# Designing a minibinder against a HAD domain-containing protein

A tryptophan, with its broad indole ring, stands out at this site on a HAD domain-containing protein from Hydrogenophaga sp. Nearby loops mix acidic, basic and nonpolar side chains. All structures and effects here are computed, and none rests on a binding measurement.

Target sequence: MSIDTTPAPELGPGQGLAPVVFLDFDGVTHPEVCTRDKLFTCLPLIEDVLRQHPRAEIVISSSWREHHPLSELRGFFAEDIAPRVVGCTPLAPEERARPGPAGVRHIECLTWLIVHRQDHPWIAIDDVPWLFNPGCPNLLLTHHRTGFTPANAAHLHSVLKRLSQ

Starting minibinder, 89 residues: MKKKYIEIKDAKEFAEILEKAKNGEYPDYELVIEREKNGKKLVIVIKRLRDGKYRVRDEDGSNVLKVYLRGRDLEEEAEDILEAFEKEM

Structure prediction before any mutation:
């Protein structure tokens, strides 16, 4: 068991596997280009959706994970949401990233999923479409200039409702 | 790590530098971008990261952005970056 990953909770009668939300930061929790006081200003919208879907788990896919341990990354979240941040995706091997970044984050998310939450439904929230396979149905795409919006919140709610069934 | 110092007048000149960087013209450099305006000097340091992002920071590292250089209109992106760092001055 990884020390940076919370074990999956046991399923109750009639419950399916909990959804996993792979969460990026830059261009998602805040506009990609912004002043420091704007960092994480879109996160409350994401957290409000997550409060409506209490079984969903959060995994950090952001490049911030390269420079911050999980304990620090949890600190950006509201106190009631922080315990639901259960891990960070691994970095893809250098040889995979070297030809170019296409699809790399998709691989990182699937690698985490297979090891820690095999067969769990999932969605990724990200502003960079080429880091995922073309047409990936599991990508909720934000716009890097705005970050996560109320329209994105409605979309996330709809997806998590479907995945939780 | 080698540094290359480049003076710019405006977002258009900055965008030209960013386009050259995107095309691989500065593979092993930290670019130190300088613009003087109204007696104030803005200094931005730029480095390409392994995933294709650019780390853009002020001189002391107090403000750091990690951005992709997207699409065809780098002038708009250049202006956004300049404005973000000017507001932190």

Each mutant is built on and compared with the current lead, initially the starting design. Edited residues belong to the binder, and the partners they touch belong to the target.

## 1. S62G/R70E

Loop residue Ser62 grazes target Arg36. Loop residue Arg70 forms salt bridges with Glu32 and Asp127 and lies against Trp130 and His144. What does S62G/R70E do to the interaction?

Prediction: Nothing notable; it holds, and the lead stays. Gly62 hydrogen-bonds to Arg36 through its backbone, while Glu70 keeps only Trp130. The binder's Arg72 takes over both salt bridges, probably offsetting the charge reversal.

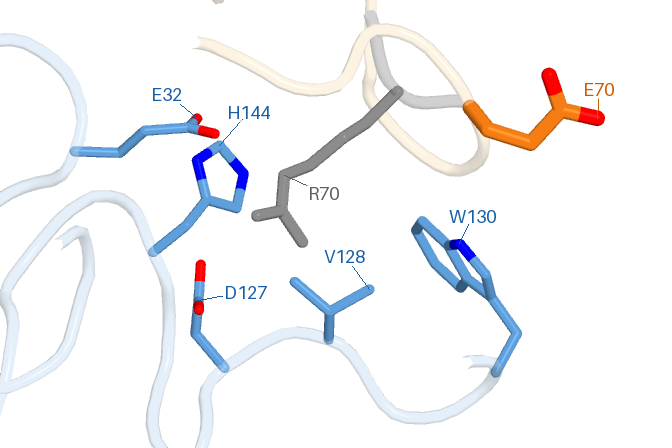
R70E near target Glu32, Asp127, Trp130 and His144, with the old side chain gray, the new one orange and target residues blue. These views use one predicted model apiece and draw its polar contacts as dashes; the text follows the consensus of the predictions, so the two can differ.

## 2. R50K/A84P

Loop residue Arg50 pairs with target Glu94, and Ala84, in helix 2, brushes Val33, Cys34 and Thr35. Would R50K/A84P bind less well than the current lead?

Prediction: Yes, far less well, so it is dropped. No reliable complex emerges. Lysine preserves the charge, whereas proline tends to disrupt helices, making it the likelier but unproven cause.

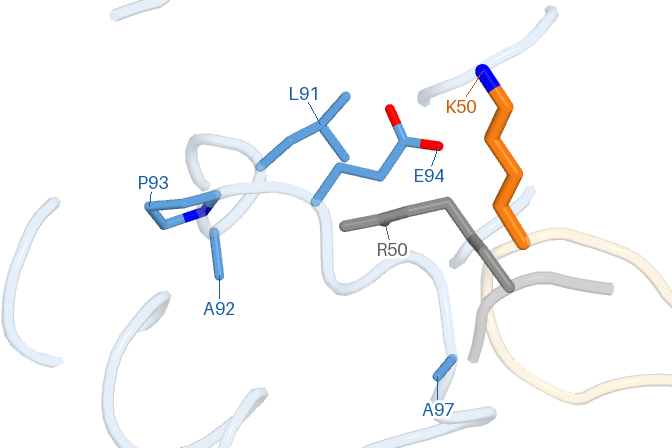
R50K near target Pro93 and Glu94.

## 3. Y68Q/E88I

Loop residue Tyr68 rests against target Val128, Trp130 and Leu131, its backbone hydrogen-bonded to Glu32. Glu88, in helix 2, touches Thr35 and forms a salt bridge with Arg36. How does Y68Q/E88I affect the bound state?

Prediction: It is greatly destabilised, and the lead stands. The model finds no convincing placement. Losing a ring beside Trp130 may be costly, though the edits are not separated here.

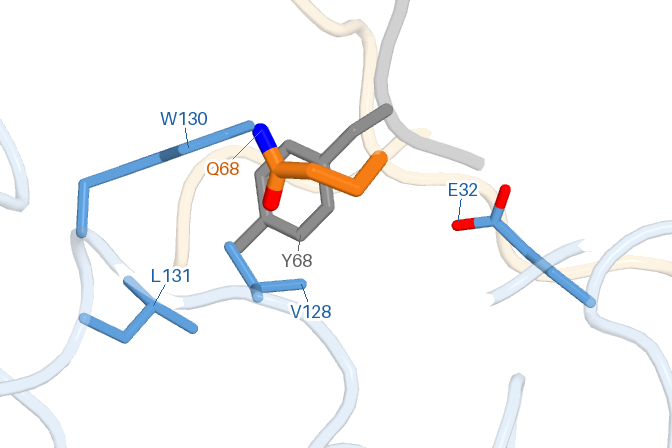
Y68Q beside target Glu32, Val128, Trp130 and Leu131.

## 4. N63M/A84S

Loop residue Asn63 lies against target Arg36 and hydrogen-bonds to it, while Ala84 skims Val33 through Thr35. Is binding better after N63M/A84S, or not?

Prediction: It is much worse, and both edits are discarded. The docking is too uncertain to explain why, although serine's hydroxyl may suit the nonpolar Val33 poorly.

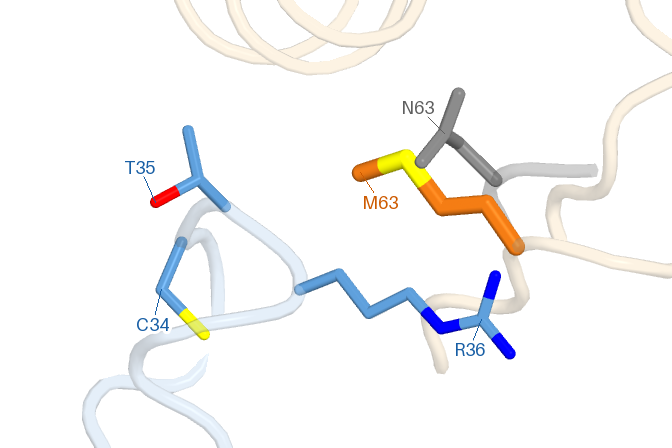
N63M near target Cys34, Thr35 and Arg36.

## 5. E76M/A84H

In helix 2, Glu76 forms a salt bridge with target Arg145, and Ala84 just reaches Val33 through Thr35. With E76M/A84H, how would the binder fare against the current lead?

Prediction: Likely worse, so the lead remains. Met76 touches Arg145 without pairing charges, and His84 meets Val33. Hydrogen bonds to target Arg36 and His67 disappear. The bulky imidazole may fit awkwardly, but either edit could be responsible.

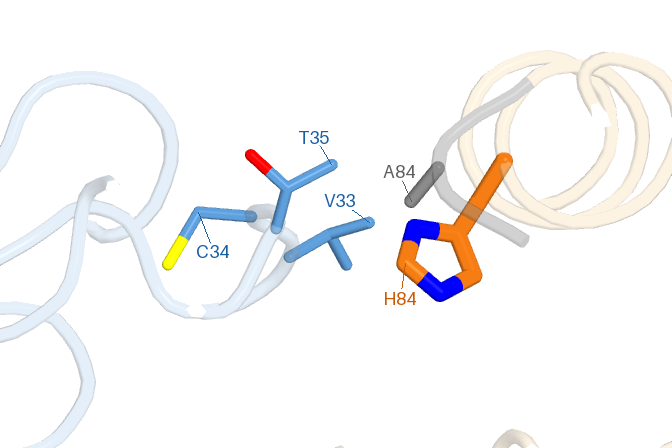
A84H facing target Val33, Cys34 and Thr35.

## 6. V67K/E76Y

Val67, in strand 5, sits against target Glu32, and Glu76 pairs with Arg145. If the current lead acquires V67K/E76Y, which way does binding move?

Prediction: Sharply downward, most likely, and neither edit is kept. No dependable binding mode appears. Lysine might seem to complement Glu32, but replacing a compact, strand-favoring valine could disturb the local fit.

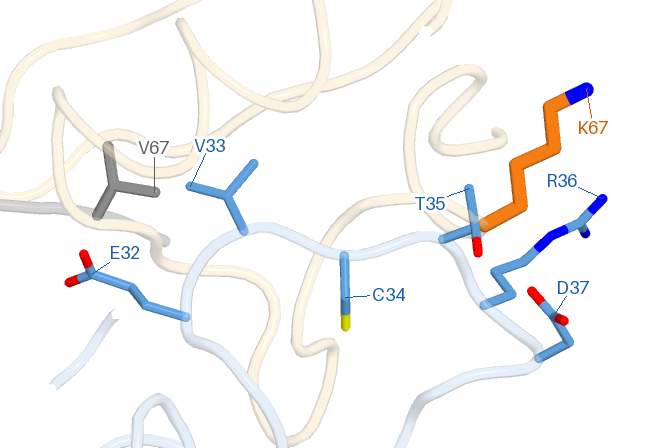
V67K, laid onto the earlier design's pose, near target Glu32 and Val33.

## 7. A84V

Ala84 offers only a methyl group to target Val33, Cys34 and Thr35. What does A84V do to the interaction?

Prediction: It tightens it greatly, and this mutant becomes the current lead. Val84 nestles against Val33 and Cys34, probably filling space that alanine leaves empty. The binder's Arg72 also engages Glu32, Asp127 and His144, while hydrogen bonds to Arg36 and His67 lapse.

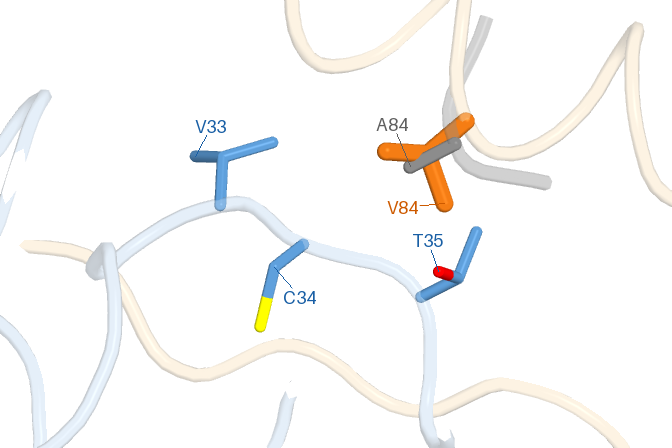
A84V facing target Val33, Cys34 and Thr35.

## 8. R72L/D80Y

Loop residue Arg72 now bridges target Glu32 and Asp127 and touches His144. Asp80, in helix 2, contacts Val33 and pairs with Arg145. Would R72L/D80Y bind less well than the current lead?

Prediction: Yes, by a wide margin, so it is rejected. Leu72 finds no lasting partner, and Tyr80 merely leans on Arg145. The binder's Arg70 picks up Glu32, apparently too little to compensate for removing charge pairs at both positions.

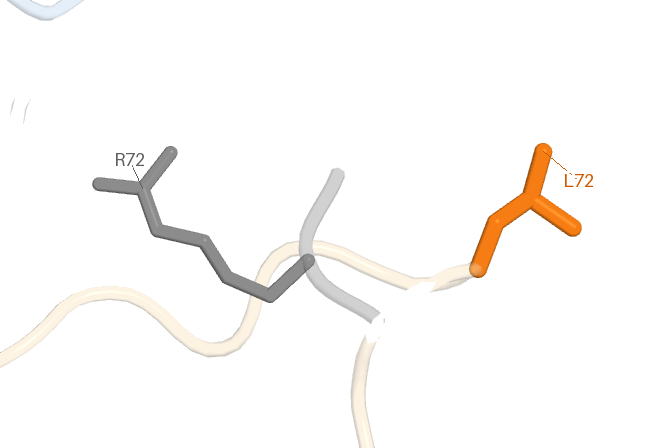
R72L, with the old binder laid onto the new pose and no target residue close enough to draw.

## 9. Y68H/E77M

Tyr68 covers target Val128, Trp130 and Leu131. Glu77, in helix 2, hydrogen-bonds to His144 but lies near the similarly charged Glu32. How would you characterise the impact of Y68H/E77M on the bound state?

Prediction: It is stabilised, and both edits carry forward. His68 retains Val128, Trp130 and the backbone bond to Glu32, giving up Leu131. Met77 only grazes Glu32 and Val33. Easing repulsion while keeping a ring at 68 plausibly helps, though neither edit is tested alone.

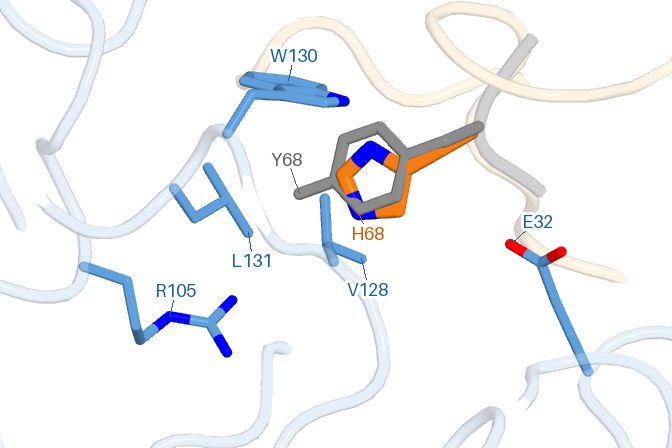
Y68H beside target Glu32, Val128, Trp130 and Leu131.

## 10. R50F/N63F

Arg50 now rests against target Glu94, and Asn63 hydrogen-bonds to Arg36. Is binding better after R50F/N63F, or not?

Prediction: Better, yes, making this the current lead. Phe50 has no stable target partner, while Phe63 lies against Arg36, and the binder's Met77 settles onto Val33. Aromatic rings pair well with arginine, so Phe63 may contribute, but the credit cannot be divided.

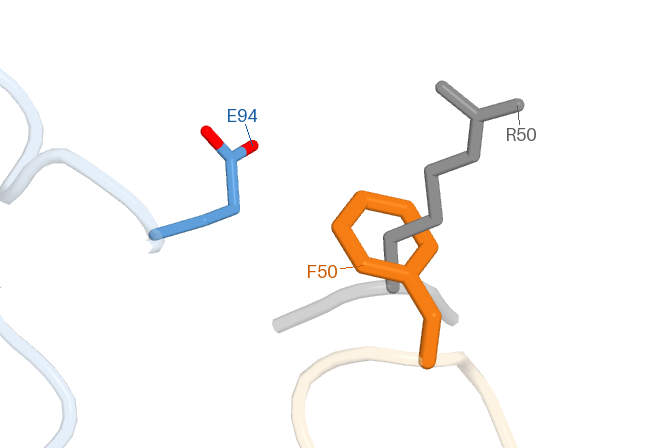
R50F near target Glu94.

## 11. R72W

Arg72 pairs with target Glu32 and Asp127 and contacts His144. Were the binder to carry R72W, how would it compare with the current lead?

Prediction: Likely on par, so arginine stays. Trp72 hydrogen-bonds to Glu32 and spreads over Val128 and His144. That added surface seems to replace the salt bridges, which makes positive charge look optional here.

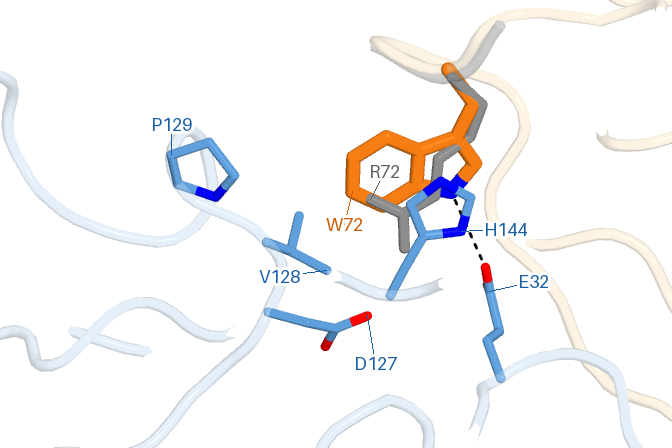
R72W among target Glu32, Asp127, Val128 and His144.

## 12. V84Y

Val84 fits against target Val33, Cys34 and Thr35. If the current lead acquires V84Y, which way does binding move?

Prediction: Downward, most likely, so valine is retained. Tyr84 touches the same residues, but the binder's Met77 and Ile81 lose Val33, and its Glu88 loses a hydrogen bond to Arg36's backbone. The large ring probably props helix 2 away from the target.

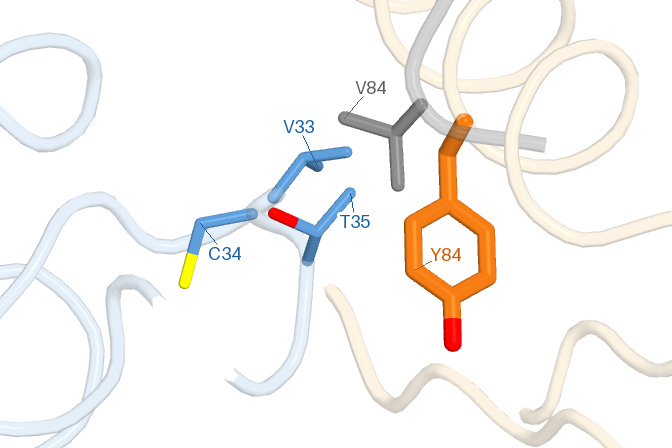
V84Y facing target Val33, Cys34 and Thr35.

## 13. K66I/R70N

Lys66, in strand 5, lightly touches target Glu32 and His67. Arg70 lies on Trp130 and makes a backbone hydrogen bond to it. What does K66I/R70N do to the interaction?

Prediction: It loosens it, and the lead is unchanged. Ile66 brushes Glu32, Asn70 touches Trp130 without that bond, and the binder's Lys53 loses its hydrogen bond to target Ser63. Removing two positive charges near acidic residues might matter, though mutant 1 tolerates glutamate at 70.

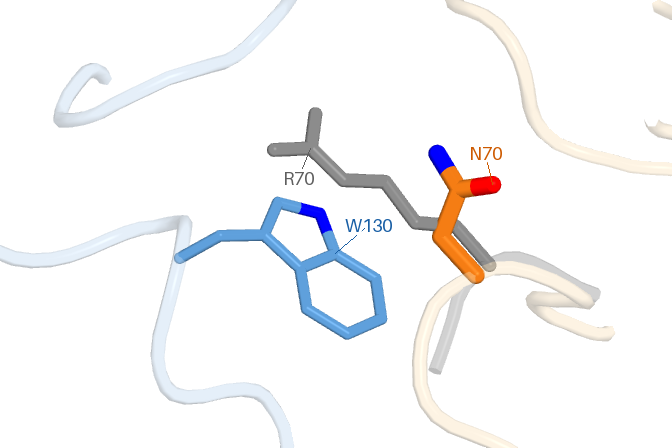
R70N beside target Trp130.

## 14. F63P/V84A

Phe63 rests on target Arg36, and Val84 on Val33 through Thr35. Would F63P/V84A bind less well than the current lead?

Prediction: Yes, less well, so it is set aside. Both smaller side chains scarcely reach their partners, and two hydrogen bonds to Arg36 vanish. Undoing A84V probably accounts for some of the loss, and proline may add to it.

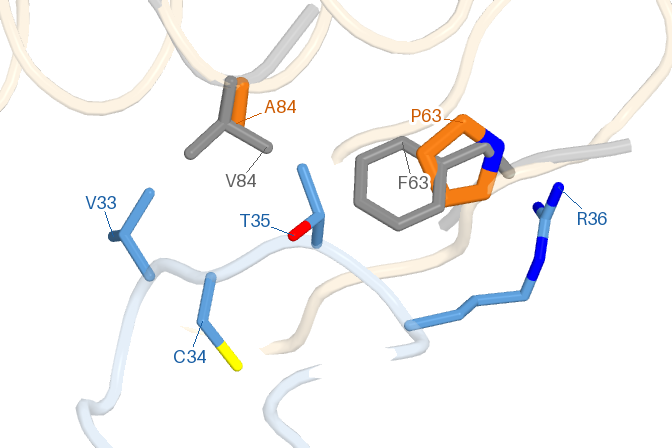
F63P/V84A along target Val33, Cys34, Thr35 and Arg36.

## 15. E76Y/E88R

Glu76 pairs with target Arg145, while Glu88 pairs with Arg36 and touches Thr35. How does E76Y/E88R affect the bound state?

Prediction: It is essentially unaltered, and the lead stays. Tyr76 lies against Arg145, and Arg88 brings positive charge near Arg36. Both salt bridges appear dispensable, perhaps because water competes for them. This shifts suspicion in mutant 6 toward V67K, although the background differs.

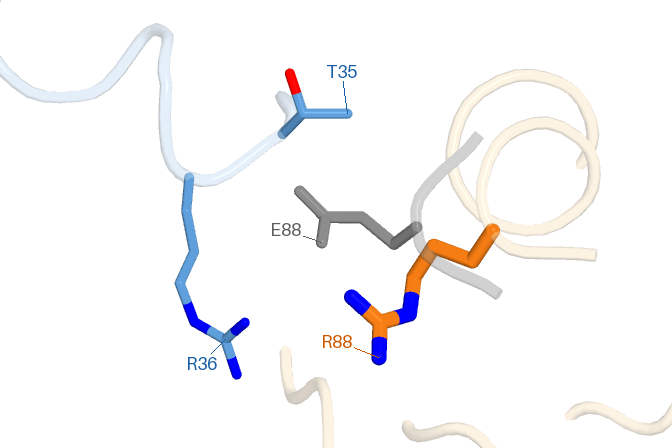
E88R near target Thr35 and Arg36.

## 16. K53Y/F63Y

Lys53, in strand 4, hydrogen-bonds to target Ser63 near the positive Arg105. The binder's Phe63 contacts Arg36. Is binding better after K53Y/F63Y, or not?

Prediction: It is about unchanged, so neither edit is adopted. Tyr53 keeps the hydrogen bond without the repulsion, and Tyr63 adds bonds to the backbones of Cys34 and Arg36. The binder's Arg70 and Arg72 lose hydrogen bonds, possibly cancelling those gains.

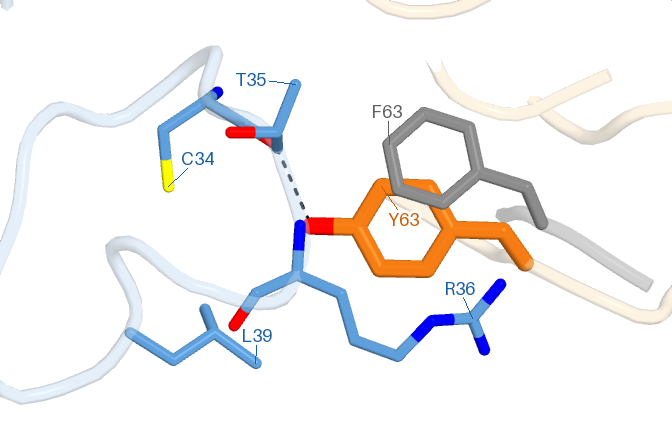
F63Y beside target Cys34, Thr35 and Arg36.

## 17. E88I

Glu88 touches target Thr35 and holds Arg36 by a salt bridge and a hydrogen bond. With E88I alone, how would the binder fare against the current lead?

Prediction: Likely about equally, so glutamate remains. Ile88 only skims Thr35, which the binder's Phe63 now contacts. This tolerance suggests that Y68Q is the costlier edit in mutant 3, allowing for the different background.

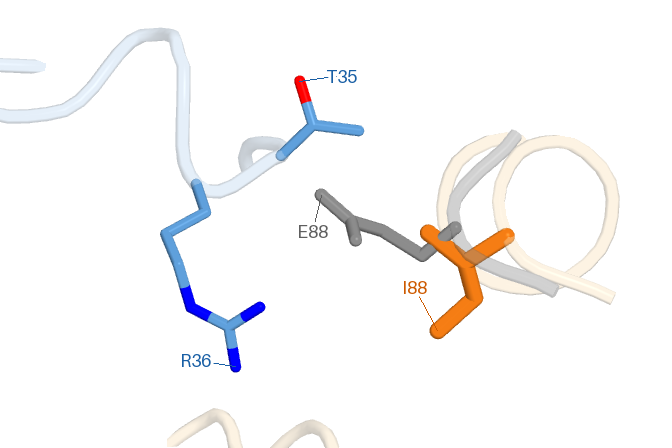
E88I near target Thr35 and Arg36.

## 18. S62R/I81L

Ser62 makes a backbone hydrogen bond to target Arg36, and Ile81, in helix 2, presses on Val33. If the current lead acquires S62R/I81L, which way does binding move?

Prediction: Probably nowhere, and the lead stands. Both contacts survive, presumably because a backbone bond needs no particular side chain and leucine offers similar nonpolar bulk.

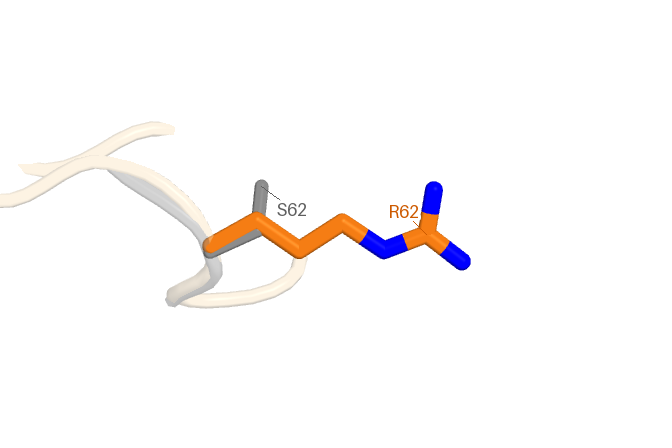
S62R, with no target residue close enough to draw.

## What this target wants from a binder

The best design is mutant 10, carrying R50F/N63F/Y68H/E77M/A84V. It is predicted to bind far better than the start, with a confidently modelled interface.

Final sequence: MKKKYIEIKDAKEFAEILEKAKNGEYPDYELVIEREKNGKKLVIVIKRLFDGKYRVRDEDGSFVLKVHLRGRDLEEMAEDILEVFEKEM

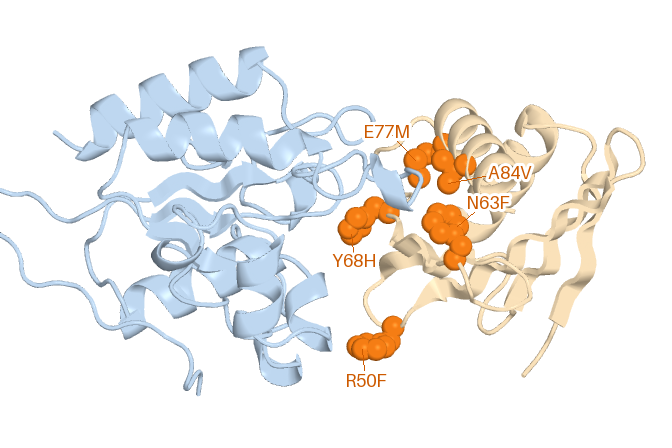
The final complex, with the target pale blue, the binder pale orange and side chains that differ from the start as orange spheres.

The predictions favor close nonpolar packing around target Val33, supplied by binder Leu65, Met77, Ile81 and especially Val84. Size appears decisive at 84: valine beats both alanine and tyrosine, and mutants with proline, serine or histidine there all lose ground.

With less certainty, since the evidence comes from paired edits, they favor aromatic rings at binder 63, against target Arg36, and at 68, against Val128 and Trp130. Binder 72 suits arginine or tryptophan, both able to reach target Glu32 and His144. Binder 62, 76 and 88 appear tolerant.

The predictions argue against crowding position 84 or placing acidic binder 77 beside target Glu32. They also counsel caution about replacing Val67, removing the charges of Arg72 and Asp80 together, or combining K66I with R70N.